Side-chain chemistry at an antibody interface with a Coprobacillaceae transposase-domain protein

A surface that mixes charged side chains with exposed hydrophobic ones poses a double problem: a binder must cover the nonpolar groups without stripping water from charges it cannot pair. The helices and loops of this site, on an IS891/IS1136/IS1341 transposase domain-containing protein from Coprobacillaceae, presented such a mixture to an antibody Fv.

Target sequence: METVDREVGIEIDIVECIFTINGLSIQRVDVLENIEKLEKQLLRQKRRLSRKEQNSNNSKAVLEKIKKIENKLDNVYNDYMNKCISVVIKSNPSCVVIVENNQKFLQKYYEFVIRMKVRCKMHGIEFKVLNTYA

Starting Fv: VH: EVQLVQSGAEVKKPGSSVKVSCKASGGSIEDHLVSWVRQAPGQGLEWMGAILSAVGAINYAQKFQGRVTITADESTSTAYMELSSLRSEDTAVYYCARAGDGKLVLFYWGQGTLVTVSS VL: NFMLTQPHSVSESPGKTVTISCTRSSGSIESNDVQWYQQRPGSAPTTVIYEDVFRASGVPDRFSGSIDSSSNSASLTISGLKTEDEADYYCQSIDDSLRHFVFGGGTKLTVL

Computed backbone of the complex, before any changes:
Amino acid sequence: METVDREVGIEIDIVECIFTINGLSIQRVDVLENIEKLEKQLLRQKRRLSRKEQNSNNSKAVLEKIKKIENKLDNVYNDYMNKCISVVIKSNPSCVVIVENNQKFLQKYYEFVIRMKVRCKMHGIEFKVLNTYA
Amino acid sequence: EVQLVQSGAEVKKPGSSVKVSCKASGGSIEDHLVSWVRQAPGQGLEWMGAILSAVGAINYAQKFQGRVTITADESTSTAYMELSSLRSEDTAVYYCARAGDGKLVLFYWGQGTLVTVSS
Amino acid sequence: NFMLTQPHSVSESPGKTVTISCTRSSGSIESNDVQWYQQRPGSAPTTVIYEDVFRASGVPDRFSGSIDSSSNSASLTISGLKTEDEADYYCQSIDDSLRHFVFGGGTKLTVL
């Protein structure tokens, strides 16, 4: 028997942190709650900034805090995405098919898709996007 | 540095179509959002639509649905916007704009293409 | 779907401070990031503020952005106003439900 192609279908709901592999879905509620907490902190700091005098030492301190919170948010998303991608790559499929959903034009969705594409290319795995919402 | 260079000005008759090109240098186009924005004389900026070809995503403003087609050619790093059934109200400068890496913020803008629709 | 409303024009003297407002008609201004673009006559727009508060590369620190949930608006503030700041300014956000870019109507800043 020759080598058998193994196609893996995936879908991600980056808003709810739900990752689906061949119809089996897992939600990372811990990641979702951390994201929501950081987003609330971010908005609180943006509100503080609106009350500060432009270019004061206080406004500069708040901007640094905002950037720090955004970096933490990026780290949380990157860690989640990388773990999702690693699970798929580790199974050594011949092809990964992302089922596109209603999350078009979400920045973190785009980042996930491109990251998966790059990882598939690095591992010699065929990569496709399937649009089921014509 | 990313540069977007658009095709030259065009004069069109009502009822015809125009296709504007937007060629990127110093960066890719397929992995980044490209928006098309127009500006009629003396008027504000009006979003027409956007494409992110790496994920097969194309979205059009409702006003232009059915008349606009946005495409991209990965091999030439060129995006296209075609507007059909032209009328005098379509006289405008048409801009392409590309988002930054991993963002939806339009950091890079083409020089604009004047399309004049007159009989 | 929502609209972004800006004053048609604002003016102020060199050296002074001006604030340009951008009011969101429905849903919260906090729900989506606001960008600000500057456009001089005959030129393409350039990005001055992104993600509500950050200055784009090369933008002087006399430009700042903010959001205010009580008025449901974003603001672009320019201090130490210079004649070179005379331009049209546009705010922009994204409508989550439609995934559409939404531009404000634009504000002509005159430096007298």
């Amino acid at each position: 028997m020759e080598t058998v192609d193994r196609e893996v279908g995936i879908e991600i709901d980056i808003v709810e942190c739900i990752f689906t592999i061949n119809g089996l879905s897992i939600q990372r509620v811990d990641v979702l709650e951390n994201i929501e907490k950081l987003e609330k902190q971010l908005l609180r700091q943006k509100r503080r900034l609106s009350r500060k005098e432009q270019n004061s030492n206080n406004s500069k301190a708040v901007l640094e805090k905002i950037k720090k919170i955004e970096n933490k948010l990026d780290n949380v998303y990157n860690d989640y995405m990388n773990k999702c991608i690693s699970v798929v790559i580790k199974s050594n499929p011949s092809c990964v098919v992302i089922v596109e959903n209603n999350q078009k034009f979400l920045q973190k969705y785009y980042e996930f898709v491109i990251r998966m594409k790059v990882r598939c290319k690095m591992h010699g795995i065929e990569f496709k996007v399937l649009n089921t919402y014509a | 540095e990313v540069q977007l260079v658009q095709s030259g000005a065009e004069v069109k008759k009502p009822g015809s179509s125009v296709k504007v090109s937007c060629k990127a240098s110093g960066g890719s186009i397929e992995d980044h959002l490209v928006s098309w924005v127009r500006q009629a004389p003396g008027q504000g900026l009006e979003w027409m639509g956007a494409i992110l070809s790496a994920v097969g995503a194309i979205n059009y403003a409702q006003k232009f649905q059915g008349r606009v087609t946005i495409t991209a050619d990965e091999s030439t790093s060129t995006a296209y916007m075609e507007l059909s059934s032209l009328r005098s109200e379509d006289t405008a400068v048409y801009y392409c704009a590309r988002a930054g890496d991993g963002k939806l913020v339009l950091f890079y803008w083409g020089q604009g293409t004047l399309v004049t629709v007159s009989s | 779907n929502f609209m972004l409303t800006q004053p048609h024009s604002v003016s102020e003297s060199p050296g002074k401070t001006v604030t340009i407002s951008c009011t969101r008609s429905s849903g919260s201004i906090e729900s989506n990031d606001v960008q600000w673009y500057q456009q001089r006559p005959g030129s393409a727009p350039t990005t001055v503020i992104y993600e509500d508060v950050f200055r784009a590369s090369g933008v002087p620190d006399r430009f700042s952005g903010s959001i205010d949930s009580s008025s449901n608006s974003a603001s672009l503030t320019i201090s130490g106003l210079k004649t070179e700041d005379e331009a049209d300014y546009y705010c922009q956000s994204i409508d989550d439900s439609l995934r559409h870019f939404v531009f404000g109507g634009g504000t002509k800043l005159t430096v007298l």

Nothing was measured, and every structure and binding outcome described here was a computational prediction. Each design made one swap in the incumbent, the best design up to that point. Binder residues carry the label VH or VL, and numbering runs sequentially along each chain rather than by an antibody convention.

VL D52Y replaced a CDR-L2 aspartate that lay against target K46 and formed a salt bridge with it. The swap yielded a binder predicted to grip less firmly than the starting design, which remained the incumbent. The tyrosine only grazed target L43 and K46, so its ring apparently offered little in exchange for the lost charge pair.

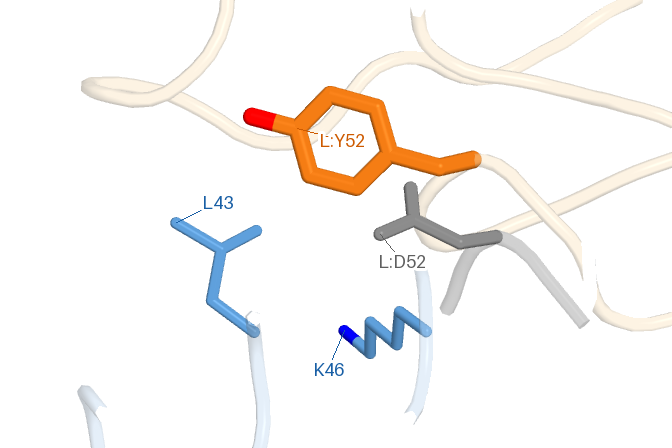
VL D52Y beside target L43 and K46, with the old side chain in gray, the new one in orange and target residues in blue. Each close-up shows one of several predicted models, with close polar atoms joined by dashes; only those that persist from model to model count as bonds in the text.

VL V53I enlarged the neighboring valine, which nestled among target L49, L63 and I66. This probably impaired binding in the model and was set aside. The isoleucine kept target L49 and I66 but traded L63 for K46, while K46 lost its salt bridge to VL D33 and its packing with VL D52 and VL I67. The added bulk may have unsettled a close fit.

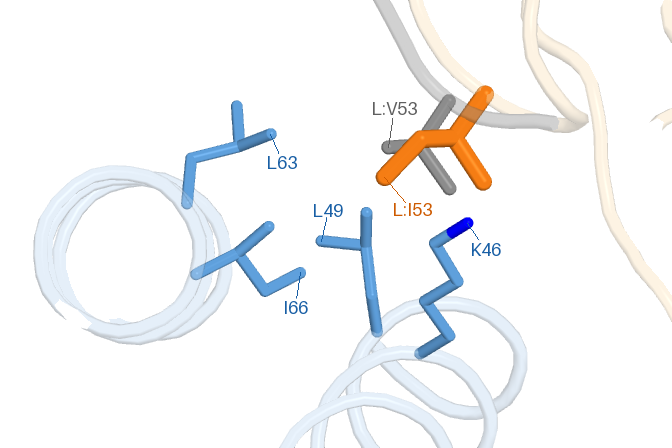
VL V53I with target K46, L49, L63 and I66.

VH D31N neutralized a CDR-H1 aspartate that scarcely reached target I114. The prediction seemed favorable to binding, and this design became the incumbent. The asparagine rested against target I114, plausibly because a neutral amide is easier than a carboxylate to place beside a hydrocarbon side chain.

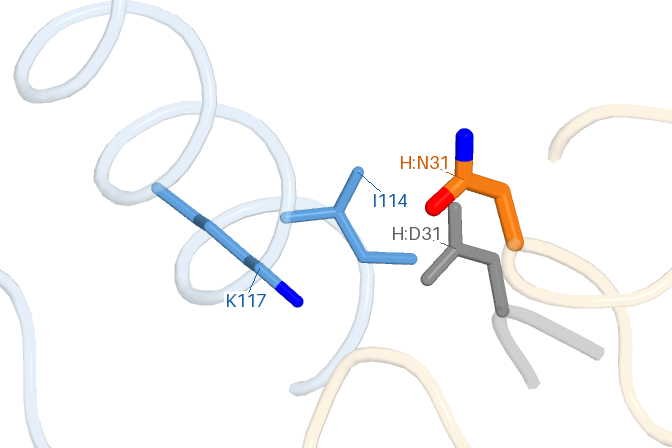
VH D31N near target I114 and K117.

VH L52D put a charge in place of a CDR-H2 leucine that leaned on target Y110. By prediction, it likely disfavored complex formation by a wide margin, and it was rejected. The Fv adopted a different pose, in which the aspartate formed a salt bridge with target R119 and both touched and hydrogen-bonded to target H123. The shift suggested that the original pose depended on nonpolar cover for the tyrosine ring.

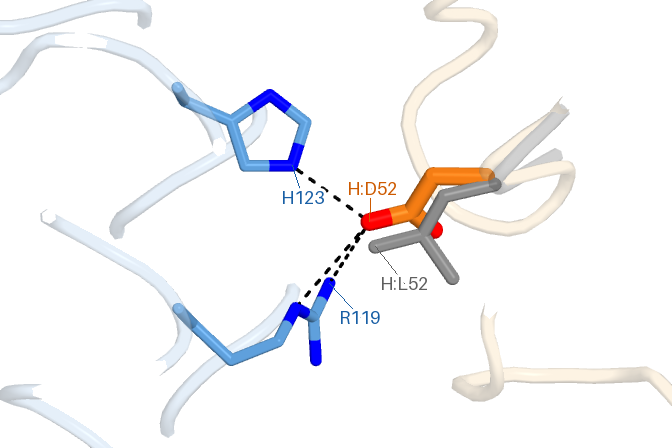
VH L52D with target R119 and H123, the old binder superposed on the new pose.

VL R99L removed a CDR-L3 arginine that, in the incumbent, lay along target Q103, K104 and F105 and hydrogen-bonded to Y133 and the Q103 backbone. If tested, it would be expected to trail the incumbent, so arginine stayed. The leucine contacted target N102 and F105 but could make no side-chain hydrogen bonds, and VL I94 and VL F101 lost hold of target F105. New VH contacts with target K104 and Y110 apparently did not compensate.

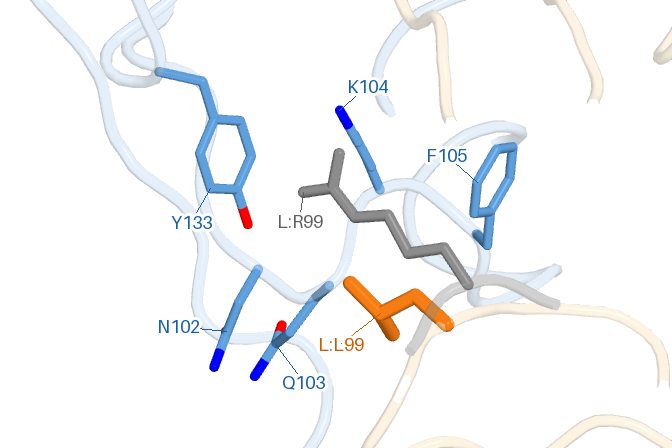
VL R99L among target N102, Q103, K104, F105 and Y133.

VL F54L exchanged a CDR-L2 phenylalanine that spanned target I66, K67 and E70. The resulting binder was predicted to hold about as firmly as the incumbent and did not displace it. The leucine retained only target K67, implying that the ring's broader coverage contributed little.

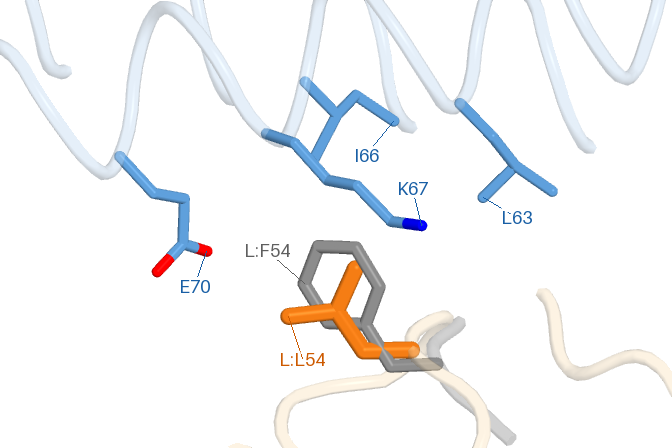
VL F54L facing target L63, I66, K67 and E70.

VH N31Y replaced the newly adopted asparagine that sat against target I114. It probably made no real difference to modelled binding, and asparagine was kept. Tyrosine also met target I114. Elsewhere, VH L104 reached target Y110, and VL R99 gained packing with target Y133 but lost its bond to the Q103 backbone. A neutral contact seemed to suffice here, with no reward for extra size.

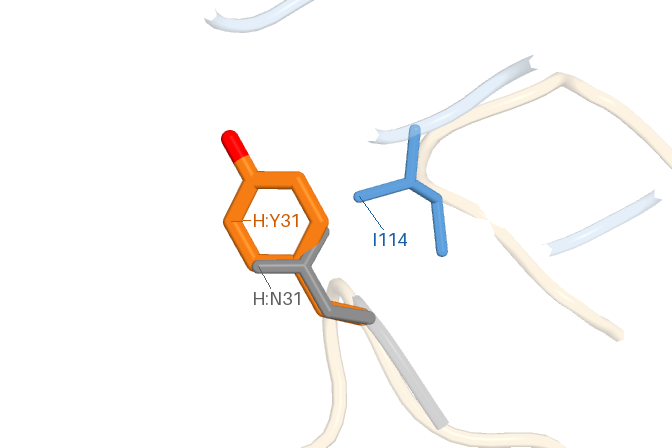
VH N31Y next to target I114.

VL D96Y altered a CDR-L3 aspartate whose backbone hydrogen-bonded to that of target F105. Placed in the incumbent, it appeared unfavorable to predicted binding and was dropped. The tyrosine lay against target F105 and L106, but the backbone bond vanished, as did bonds from VL R99 to target Q103 and from VL R62 to target Q54. Accommodating the ring may have pulled the facing loops out of alignment.

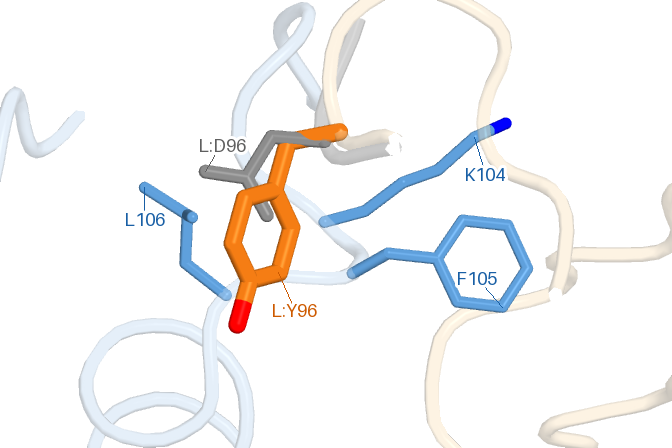
VL D96Y alongside target K104, F105 and L106.

VH A57S added a hydroxyl to a CDR-H2 alanine that touched target Y110. The computation indicated that this likely favored complex formation, and it joined VH D31N in the incumbent. Serine preserved the contact and added a hydrogen bond to the tyrosine at little cost in bulk, a plausible source of the gain. VH L104 also settled onto target Y110 and VL R99 formed a salt bridge with target E100, although VL R62 lost its backbone bond to target Q54.

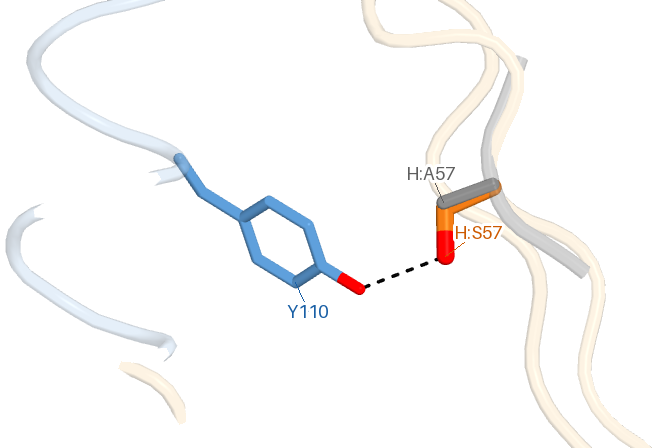
VH A57S beside target Y110.

VL S97G deleted a CDR-L3 side chain that merely brushed target N102 and Q103. In a test, it would be expected to come out about level with the incumbent, which was retained. Glycine made only glancing contact with target N102, consistent with a position at the margin of the interface.

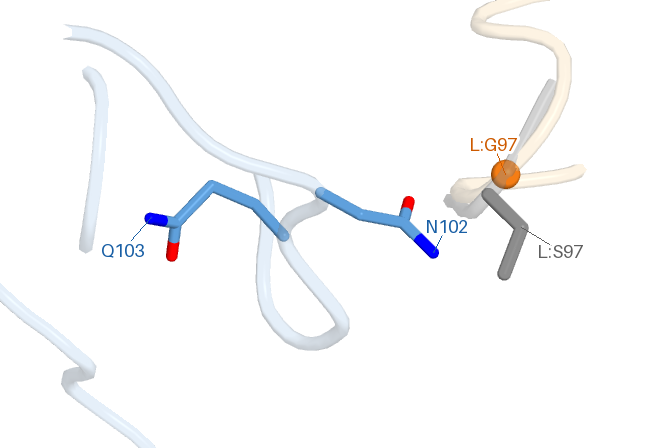
VL S97G near target N102 and Q103.

VL F54H substituted a polar ring for the phenylalanine lying across target I66, K67 and E70. This gave a binder predicted to grip more firmly, and the swap was carried forward. Histidine gave up target I66, stayed against K67 and E70, and hydrogen-bonded to E70. Since the smaller but nonpolar leucine had changed little, the benefit probably came from giving that carboxylate a partner.

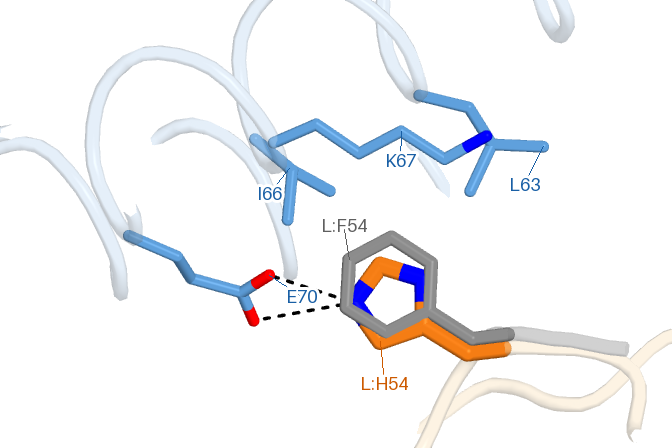
VL F54H with target L63, I66, K67 and E70.

VH L104D changed a CDR-H3 leucine that by then contacted target L106, Q107 and Y110 and bonded to Q107 through its backbone. It probably weakened computed binding and was not adopted. Aspartate hardly reached target Q107, and packing was also lost between VH V55 and target I114 and between VL D96 and target L106. A salt bridge gained between VL D33 and target K46 apparently could not offset the missing nonpolar contact.

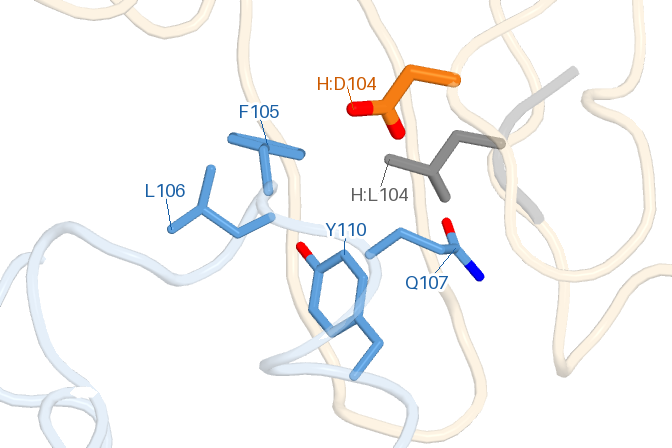
VH L104D among target F105, L106, Q107 and Y110.

VH L104Y placed an aromatic ring where the same leucine met target L106, Q107 and Y110. In the model it seemed detrimental to binding, so leucine remained. Tyrosine kept target Q107, Y110 and the backbone bond but exchanged L106 for F105, while VL D96 lost contact with target K104 and L106. Shape, as well as hydrophobicity, therefore appeared to matter.

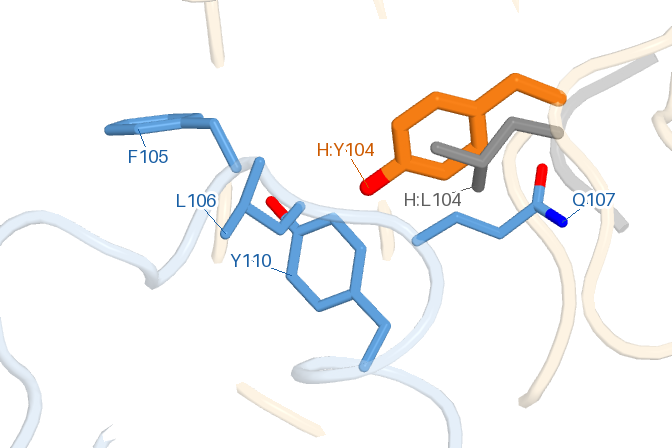
VH L104Y with target F105, L106, Q107 and Y110.

VL D96G stripped away the aspartate side chain, which now rested against target K104 and L106. The swap likely hindered complex formation, as modelled, and the incumbent stood. Glycine only skimmed target Q103 and L106, and VL R99 lost its hydrogen bond to the backbone of target N101. Reduced contact and a more flexible loop could each have contributed.

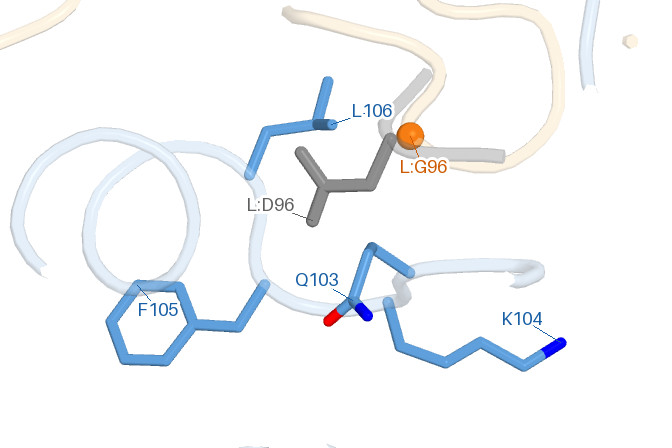
VL D96G near target Q103, K104, F105 and L106.

VL D96F set a nonpolar ring in place of that aspartate, beside target K104 and L106. Were it tested, it would be expected to fall behind the incumbent, and it was not kept. Phenylalanine engaged target F105 and L106, as tyrosine had, but VL R99 lost its salt bridge to target E100 and VH L104 its backbone bond to target Q107. Both rings seemed to gain packing at the expense of nearby polar interactions.

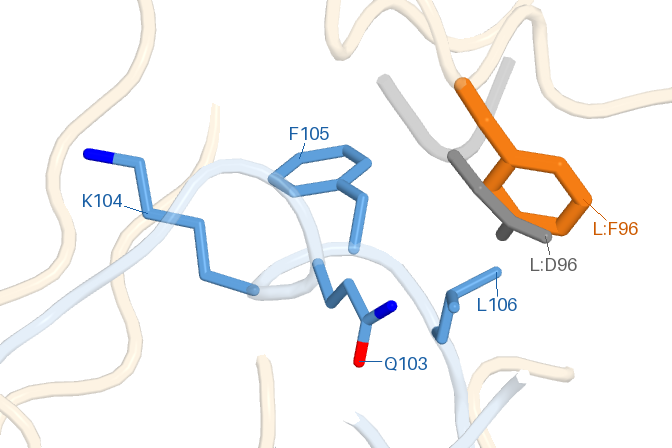
VL D96F facing target Q103, K104, F105 and L106.

The best design overall combined VH D31N, VH A57S and VL F54H. It was predicted to bind far better than the start, and its interface was modelled with confidence.

Final Fv: VH: EVQLVQSGAEVKKPGSSVKVSCKASGGSIENHLVSWVRQAPGQGLEWMGAILSAVGSINYAQKFQGRVTITADESTSTAYMELSSLRSEDTAVYYCARAGDGKLVLFYWGQGTLVTVSS VL: NFMLTQPHSVSESPGKTVTISCTRSSGSIESNDVQWYQQRPGSAPTTVIYEDVHRASGVPDRFSGSIDSSSNSASLTISGLKTEDEADYYCQSIDDSLRHFVFGGGTKLTVL

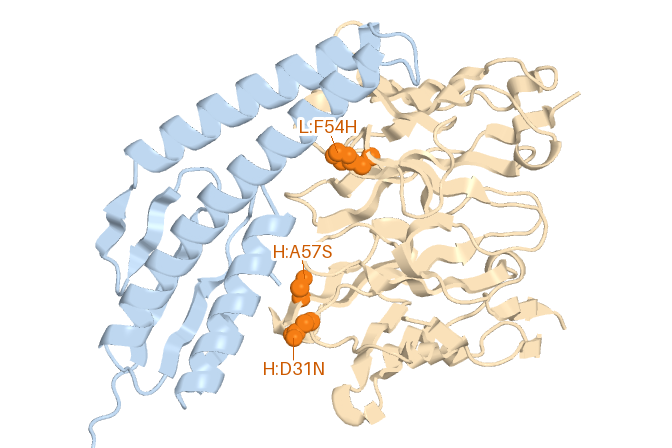
The whole final complex, with the target in pale blue, the binder in pale orange and side chains that differ from the start as orange spheres.

Around target Y110 and I114, the predictions favored uncharged side chains: leucines at VH 52 and VH 104, a small hydrogen-bonding serine at VH 57, and a neutral residue at VH 31. On the helices bearing target K46 and E70, they favored aspartate at VL 52 for the lysine, compact valine at VL 53 for the hydrophobic patch, and histidine at VL 54 for the glutamate. Along target E100 to L106, they preferred aspartate at VL 96 and arginine at VL 99, while VL 97 tolerated glycine. They argued against carboxylates in place of the VH leucines, extra bulk at VL 53 or VH 104, glycine or aromatic rings at VL 96, and trading the polar pairings of VL 52 or VL 99 for hydrophobic surface.